# Fitting an antibody to a GCN5-related N-acetyltransferase

The landmark of this site was an arginine on a helix, with a histidine and several hydrophobic side chains nearby. It belonged to our target, a GCN5-related N-acetyltransferase from Lachnoclostridium.

Target sequence: MNVRKAIIKDIDGIMKIIEEAKAFLKEQGIDQWQNGSPNNEIILNDIKKEQGYVFEENQEIIAYMALCYGEDESYHKVYDGEWQCPNSIYGTIHRTAISSSYRGKGIARRLFQAAEDLCVNQRMESIRIDTHPNNELMKHLIIREGYQPCGYILLQQDGTKRLVYEKKLI

Starting antibody Fv: VH: QVQLQESGPGLVKPSQTLSLTCSFSGFSLSNSRIAMGWIRQPSGKGLEWLAHIYAYDFALYNPSLKSRLTISKDTSKNQVSLKITSVTAADTAVYFCARLDGDSDGFDSWGQGTLVTVSS VL: DIQMTQSTSSLSASVGDRVTITCRASQSISNVLNWYQQKPGKAVKLLIYWASNLQSGVPSRFSGSGSGTDYTLTISSLQQEDFATYFCQQDFNGLYTFGQGTKLEIK

In silico complex, binder last:
């Protein structure tokens, strides 16, 4: 498996995986990503900001993430908890998706490892992620990767609740 | 290499607190993807997960037993401990210490188990 | 709660046989399923994780398969040392649940 920055020609392969992830969330009754987002425009913006990453196996795109360095305004106020490293310089994992053909094959582990390695190379002191409160599998995977639960936030875009997690890197 | 050893009282009276200790070697609980935990097996029955704890002091508990369970660790001694309050005959079981490994995503190392009997 | 059912509690077989042990989840668990081997007087051993990945040091005659709610452990050519009790376990929702176990006995 190879990890690289996404480029514009990857968009169709990325969007295929995004649509598979939307279907998987719908099957679980999770109301995340069911309003047409993420869409092409969002993924193109990730690519233009050099924040999008693709995971390749046998020259096929099998996973995607956005990795953002720096402060996220939605993360300013945390409820029912606190950040482990409130003053840290941090990276944030967004928009994770794994090909339906590669679920249950340990790709999530490799995705988290790549994100953490990239953050360390960029001198980030911690790494953060949020997930929908009803996404039981993602909550479990985040905990298994060694992230500490930190409470919840309300997203700037629409005020929806997300559980937040942080892992110290340095 | 990896070794886990349970230590327990053998016999406990009803209503008392059961205390178990697991000593481990061959790895460090400083890795954030490793947890140490407890699983029990009543005689002739299946396995029941009780609790586990990560290096960063985050613990997860079986919800049906959570009100009676406390898991803790002592990293300097390479030990993890479990307390079960208000025991009854239903708590009679072999108690296993196990390592939850981040690389294999399972309980990849187990102790031999220690029998605890709750009897007056 | 996600319940794990191993409908066969014991199974008799001979050395050299191909053996299949089944496990069913009460809901889809997306391959978040492990298999364990238990022998009296010995530490429990992890065999398979994520439904089909062979744990290091486990013989290649063991394999796992399945998806959704239905999972199987297969021993392609049974050996003397394989007579044991086998448990499946799920942790899809962060809660760890074991099947009741299937005891594999000498015929």
């Amino acid at each position: 498996m190879n990890v690289r920055k996404a480029i514009i020609k990857d968009i169709d392969g990325i969007m295929k995986i995004i649509e598979e992830a939307k279907a998987f969330l719908k099957e679980q009754g999770i109301d995340q990503w069911q309003n047409g987002s993420p869409n092409n425009e969002i993924i193109l913006n990730d690519i233009k900001k050099e924040q999008g990453y693709v995971f390749e196996e046998n020259q096929e795109i099998i996973a995607y993430m956005a990795l953002c360095y720096g402060e996220d305004e939605s993360y300013h106020k945390v409820y029912d908890g606190e950040w482990q490293c409130p003053n840290s310089i941090y990276g944030t994992i967004h928009r994770t998706a794994i090909s339906s053909s590669y679920r249950g094959k340990g790709i999530a582990r490799r995705l988290f490892q790549a994100a953490e390695d990239l953050c360390v190379n960029q001198r980030m002191e911690s790494i953060r992620i949020d997930t929908h409160p009803n996404n039981e599998l993602m909550k479990h995977l985040i905990i298994r990767e060694g992230y500490q639960p930190c409470g919840y936030i309300l997203l700037q875009q629409d005020g929806t609740k997300r559980l937040v997690y942080e892992k110290k890197l340095i | 290499q990896v070794q886990l050893q349970e230590s327990g009282p053998g016999l406990v009276k009803p209503s008392q607190t059961l205390s178990l200790t697991c000593s481990f070697s061959g790895f460090s609980l400083s890795n954030s993807r490793i947890a140490m935990g407890w699983i029990r097996q009543p005689s002739g029955k299946g396995l029941e997960w009780l609790a586990h704890i990560y290096a960063y002091d985050f613990a997860l508990y079986n919800p049906s037993l959570k009100s009676r369970l406390t898991i803790s660790k002592d990293t300097s001694k390479n030990q993890v401990s479990l307390k079960i309050t208000s025991v009854t005959a239903a708590d009679t079981a072999v108690y296993f210490c196990a390592r939850l490994d981040g690389d294999s995503d399972g309980f990849d190392s187990w102790g031999q188990g220690t029998l605890v009997t709750v009897s007056s | 709660d996600i319940q794990m059912t191993q409908s066969t509690s014991s199974l008799s077989a001979s050395v050299g046989d191909r053996v299949t042990i089944t496990c069913r989840a009460s809901q889809s668990i997306s391959n978040v399923l492990n298999w364990y081997q238990q022998k009296p007087g010995k530490a429990v051993k992890l065999l398979i994780y994520w439904a089909s990945n062979l744990q290091s040091g486990v013989p290649s005659r063991f394999s796992g398969s399945g998806s959704g709610t239905d999972y199987t452990l297969t021993i392609s050519s049974l050996q003397q040392e394989d007579f044991a009790t086998y448990f499946c376990q799920q942790d899809f929702n962060g809660l760890y649940t074991f099947g009741q176990g299937t005891k594999l006995e000498i015929k």

That arginine was the target's R144. Numbering ran sequentially along each chain, without an antibody scheme. Nothing was measured at the bench: structures and binding effects alike were a model's predictions. Each variant was built from, and compared with, the best so far, the working design.

## Light-chain V to Y at position 32, Y to N at position 96

Light-chain V32 grazed the target's L137, while Y96 rested against its H140. With both swaps, predicted affinity increased, and this became the working design. Y32 reached target G104, L137 and L141, whereas N96 had no lasting contact. Covering those leucines probably outweighed losing the other ring.

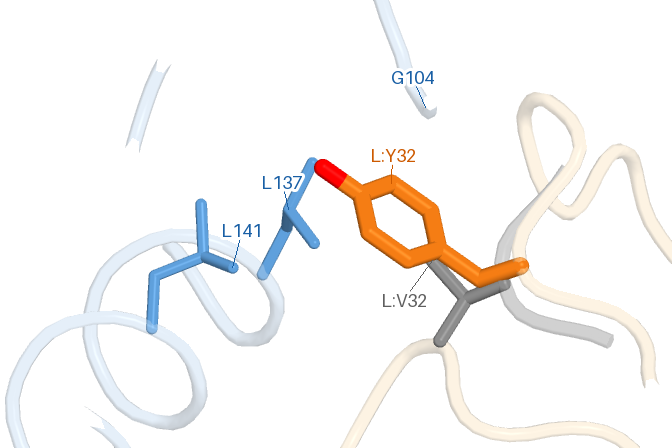
Light-chain V (gray) to Y (orange) at position 32, with target G104, L137 and L141 in blue. Each close-up shows one of several predicted models, with close polar atoms joined by dashes; the text counts only contacts that most of the models share.

## Heavy-chain D to G at position 105

Heavy-chain D105 formed salt bridges with target R109 and R144. Removing its side chain was predicted to be harmless, and the working design stayed. Glycine only brushed R144, but heavy-chain D103 now paired with R109, perhaps compensating.

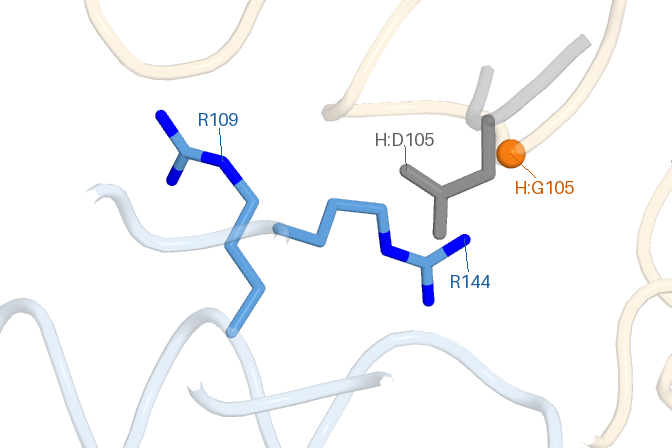
Heavy-chain D to G at position 105, with target R109 and R144.

## Heavy-chain Y to F at position 54, Y to N at position 56, D to I at position 105

Heavy-chain Y54 touched target I143 and R144. Y56 hydrogen-bonded to the target's I143 backbone and lay along G146 to Q148, while D105 bridged the arginines. Predicted affinity decreased sharply.

The antibody shifted: F54 moved to target E145 and G146, N56 made only glancing contacts, and I105 met the arginines without offsetting their charge. No single swap could be blamed.

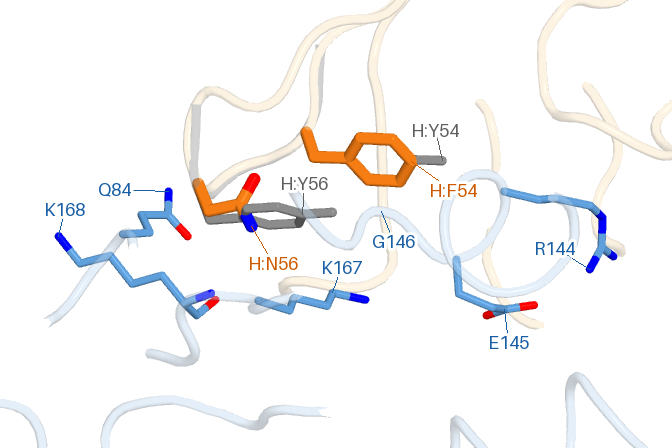
Heavy-chain Y to F at position 54 and Y to N at position 56 near target R144, E145 and G146, with the old binder laid onto the new pose.

## Light-chain N to M at position 93

Light-chain N93 only skimmed target E136 and H140. Methionine was predicted to be very harmful. The antibody could no longer be placed reliably, and the faint original contacts did not explain why.

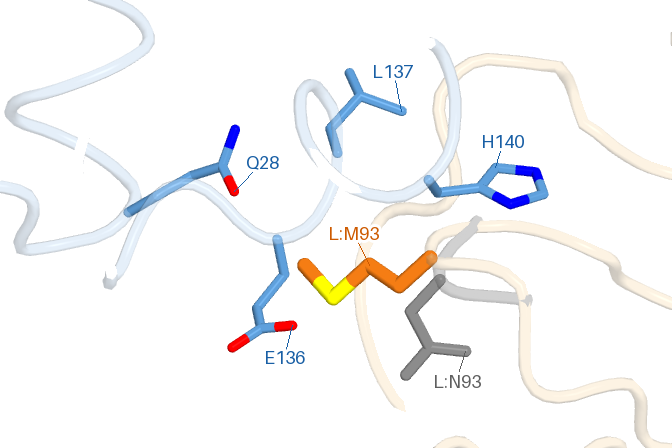
Light-chain N to M at position 93, near target E136 and H140.

## Heavy-chain Y to M at position 54, light-chain D to Q at position 91

Heavy-chain Y54 leaned on target I143 and R144, while light-chain D91 hydrogen-bonded to target H140 and paired with R144. The swaps decreased predicted affinity. M54 touched all three target residues, but Q91 held none steadily. Losing the aspartate's polar contacts was a plausible cause.

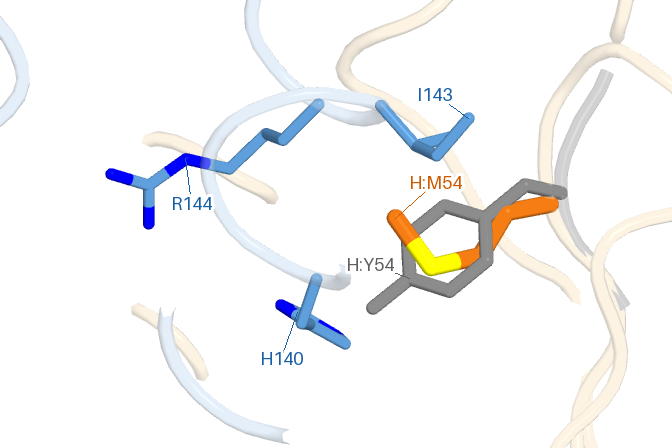
Heavy-chain Y to M at position 54 near target H140, I143 and R144, with the old binder laid onto the new pose.

## Heavy-chain R to D at position 33, light-chain D to S at position 91

Heavy-chain R33 touched target E145 and sat near the like-charged R109. Light-chain D91 held target H140 and R144. This pair of swaps was predicted to be harmful. D33 gained a salt bridge to R109, but S91 kept only a backbone hydrogen bond to H140. Suspicion again fell on position 91, though it was never changed alone.

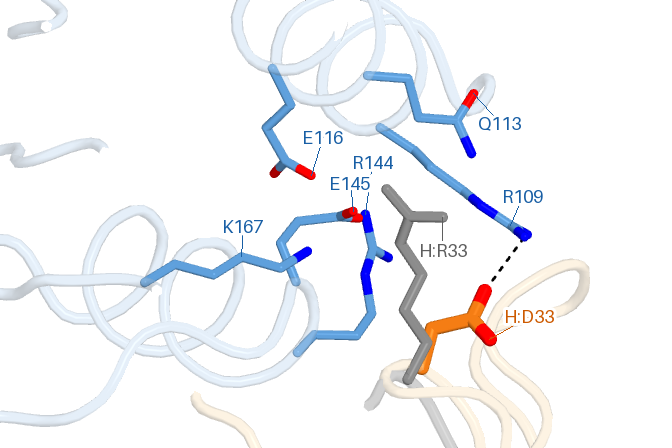
Heavy-chain R to D at position 33, near target R109, R144 and E145.

## Heavy-chain S to K at position 32, D to S at position 101, light-chain N to T at position 93

Heavy-chain D101 hydrogen-bonded through its backbone to target R144, while heavy-chain S32 and light-chain N93 hardly reached the target. Predicted affinity increased, and all three swaps were carried forward.

None of the new residues made firm contact. Elsewhere, heavy-chain Y56 regained a hydrogen bond to the target's Y147 backbone and light-chain F92 met target F24, so the benefit may have been indirect.

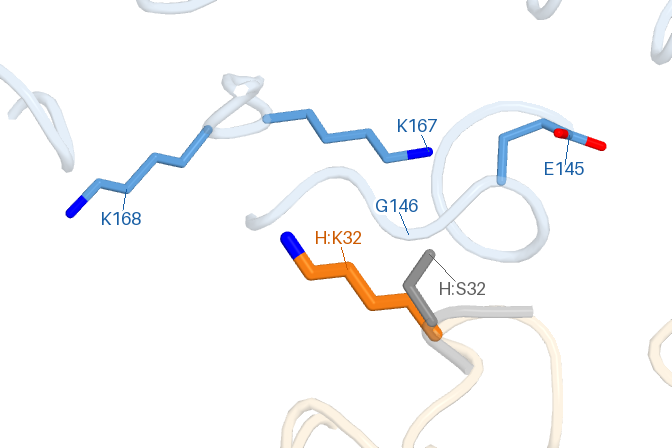
Heavy-chain S to K at position 32, near target G146, K167 and K168.

## Light-chain N to Y at position 96

Light-chain N96 had no stable partner on the target. Restoring the original tyrosine was predicted to be helpful, and it joined the working design. The ring lay against target H140, and the residue hydrogen-bonded to R144, apparently spanning a gap too wide for asparagine.

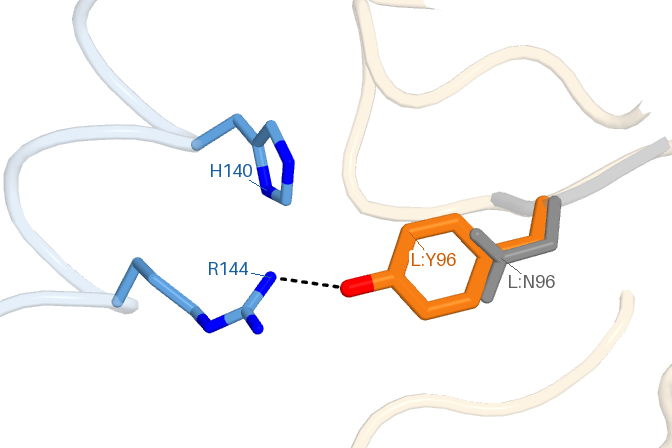
Light-chain N to Y at position 96, with target H140 and R144.

## Heavy-chain Y to Q at position 54, light-chain F to Y at position 92

Heavy-chain Y54 contacted target I143 and R144, and light-chain F92 contacted target F24 and L137. Predicted affinity held about level, so neither swap was kept. Y92 preserved its contacts. Q54 hydrogen-bonded to R144 and the I143 backbone, perhaps offsetting backbone bonds that heavy-chain Y56 lost.

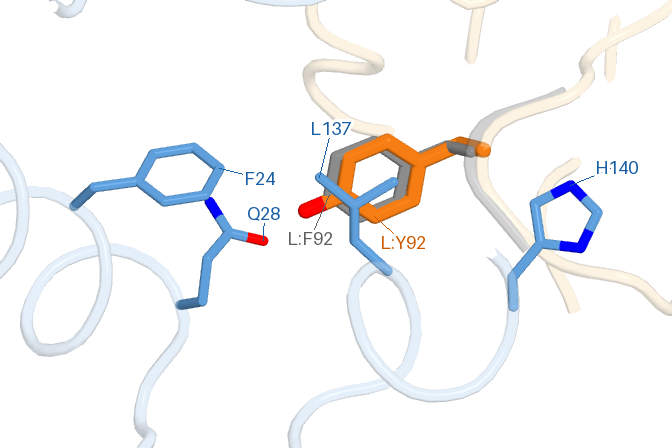
Light-chain F to Y at position 92, near target F24 and L137.

## Heavy-chain D to L at position 105, light-chain F to I at position 92

Heavy-chain D105 paired with both target arginines, and light-chain F92 spanned target F24 and L137. A large decrease in predicted affinity followed. I92 lost F24, and L105 pressed against R109 and R144. Since glycine had been tolerated at 105, hydrophobic bulk beside those charges, or the missing ring at 92, seemed likelier causes than the lost acid.

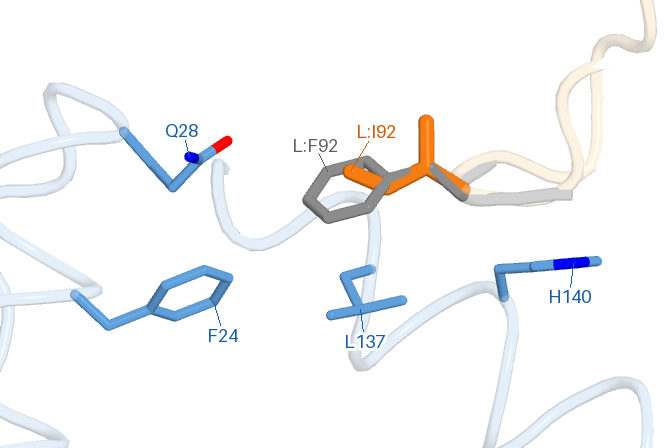
Light-chain F to I at position 92, near target F24 and L137.

## Heavy-chain G to S at position 102, G to D at position 106, light-chain Y to F at position 96

The heavy-chain G102 backbone hydrogen-bonded to target R109, and G106 grazed target R144. Light-chain Y96 engaged H140 and R144. Together the swaps were predicted to be very harmful. F96 kept H140 but, lacking a hydroxyl, lost the bond to R144. Neither S102 nor D106 made firm contact, and replacing two glycines may have strained the loop.

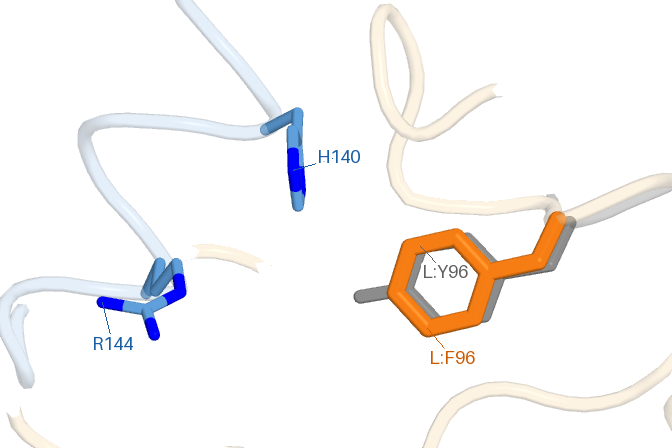
Light-chain Y to F at position 96, with target H140 and R144.

## Heavy-chain Y to W at position 54, L to Q at position 100, light-chain Y to F at position 32

Heavy-chain Y54 sat against target I143 and R144, with L100 brushing the latter. Light-chain Y32 covered target G104, L137 and L141. Predicted affinity decreased steeply. No trustworthy bound structure emerged, leaving the cause unresolved.

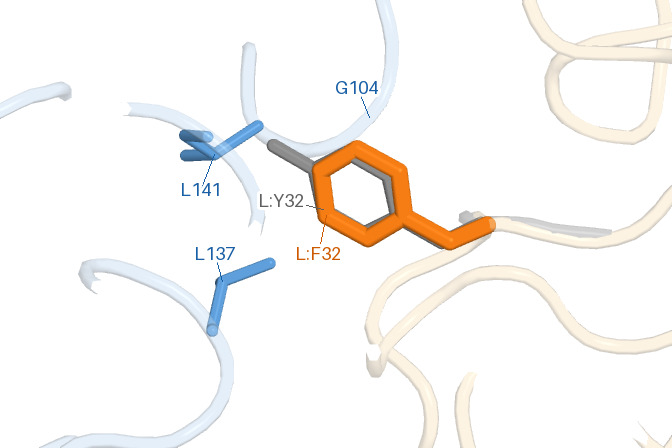
Light-chain Y to F at position 32 near target G104, L137 and L141, with the variant laid onto the earlier pose.

## Heavy-chain D to R at position 103, light-chain N to H at position 31

Heavy-chain D103 hydrogen-bonded through its backbone to target R109. Light-chain N31 bonded to the target's R103 backbone and touched G104. The model predicted this variant to be very harmful. Both hydrogen bonds vanished, and the new arginine may also have been repelled by R109.

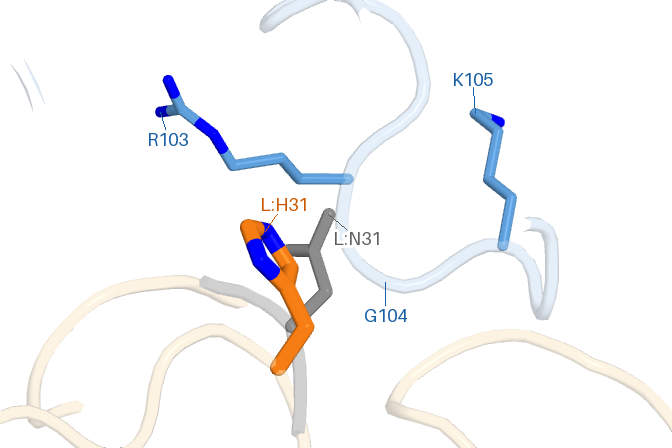
Light-chain N to H at position 31, with target R103, G104 and K105.

## Heavy-chain K to Y at position 32, Y to L at position 54, light-chain F to V at position 92

By now heavy-chain K32 hydrogen-bonded to the target's K168 backbone. Heavy-chain Y54 still touched target I143 and R144, and light-chain F92 target F24 and L137. Predicted affinity decreased greatly.

The new tyrosine gained contacts and L54 kept both partners, but V92 scarcely reached the target. That shortfall may have contributed, along with rearranged contacts at heavy-chain Y56.

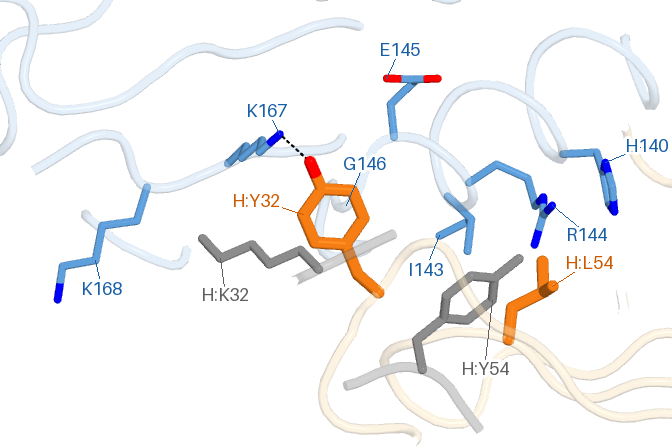
Heavy-chain K to Y at position 32 and Y to L at position 54, near target I143, R144 and K167.

## Light-chain F to Y at position 92

Here light-chain F92, against target F24 and L137, was changed alone. The swap was predicted to be harmless, but was not adopted. Y92 kept L137 and exchanged F24 for a hydrogen bond to target Q28, apparently an even trade.

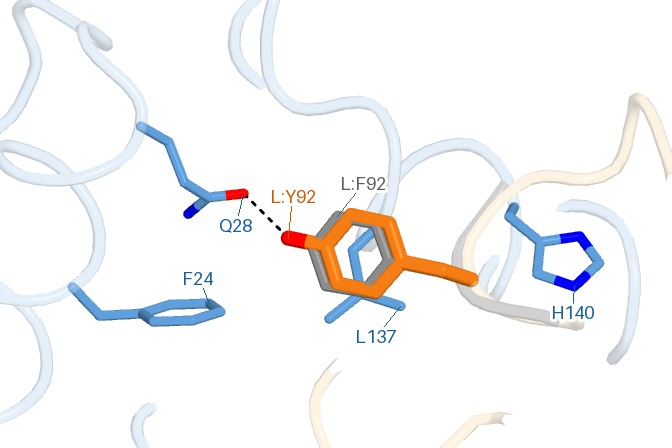
Light-chain F to Y at position 92, near target F24, Q28 and L137.

## Heavy-chain F to Y at position 58, light-chain F to Y at position 92

Heavy-chain F58 rested on target I143 and P149, and light-chain F92 on target F24 and L137. With a hydroxyl added to each, predicted affinity increased, and both were kept.

Y58 retained its partners, and Y92 again bonded to target Q28. Heavy-chain L100 and S104 gained contacts with the target arginines, while D105 lost its bridge to R109. Since Y92 alone had been neutral, Y58 seemed to matter, by itself or in combination, though its contacts did not show how.

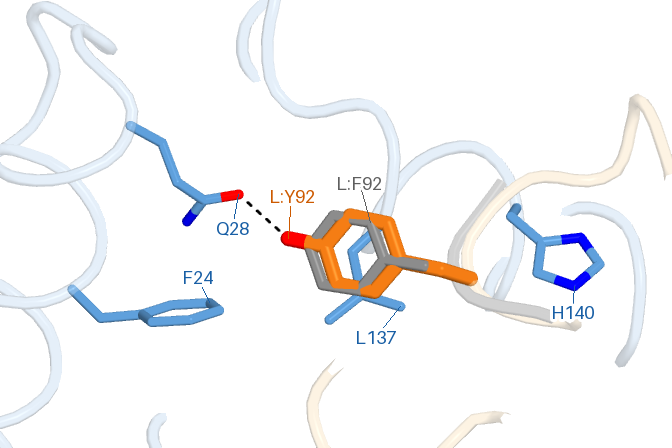
Light-chain F to Y at position 92, near target Q28 and L137.

## What this target wanted from a binder

That last variant was the best overall, with predicted affinity far above the start.

Final sequence: VH: QVQLQESGPGLVKPSQTLSLTCSFSGFSLSNKRIAMGWIRQPSGKGLEWLAHIYAYDYALYNPSLKSRLTISKDTSKNQVSLKITSVTAADTAVYFCARLSGDSDGFDSWGQGTLVTVSS VL: DIQMTQSTSSLSASVGDRVTITCRASQSISNYLNWYQQKPGKAVKLLIYWASNLQSGVPSRFSGSGSGTDYTLTISSLQQEDFATYFCQQDYTGLYTFGQGTKLEIK

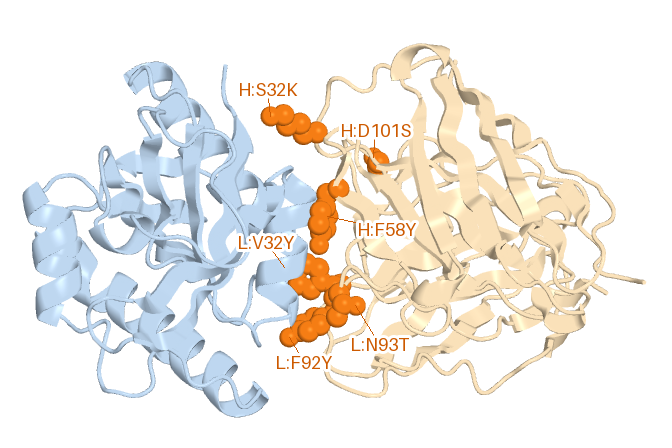
The final complex, with the target pale blue, the binder pale orange and side chains that differ from the start as orange spheres.

The predictions favored aromatic rings along the helix carrying target R144. Light-chain Y32 covered its leucines, light-chain Y96 met H140, and light-chain position 92 accepted F or Y. Heavy-chain Y54, Y56 and Y58 gathered around target I143 and the following loop, although Q at 54 was tolerated in one pairing.

They also favored polar partners: light-chain D91 for target H140, light-chain N31 for the target's R103 backbone, and small or acidic heavy-chain residues at 101 to 105 beside the arginines.

The clearest things to avoid were light-chain M93 and N96, each isolated by a single swap. Less certainly, because the swaps came in groups, the predictions disfavored hydrophobic bulk at heavy-chain 105, positive charge at heavy-chain 103, smaller aliphatic side chains at light-chain 92, and giving up light-chain D91.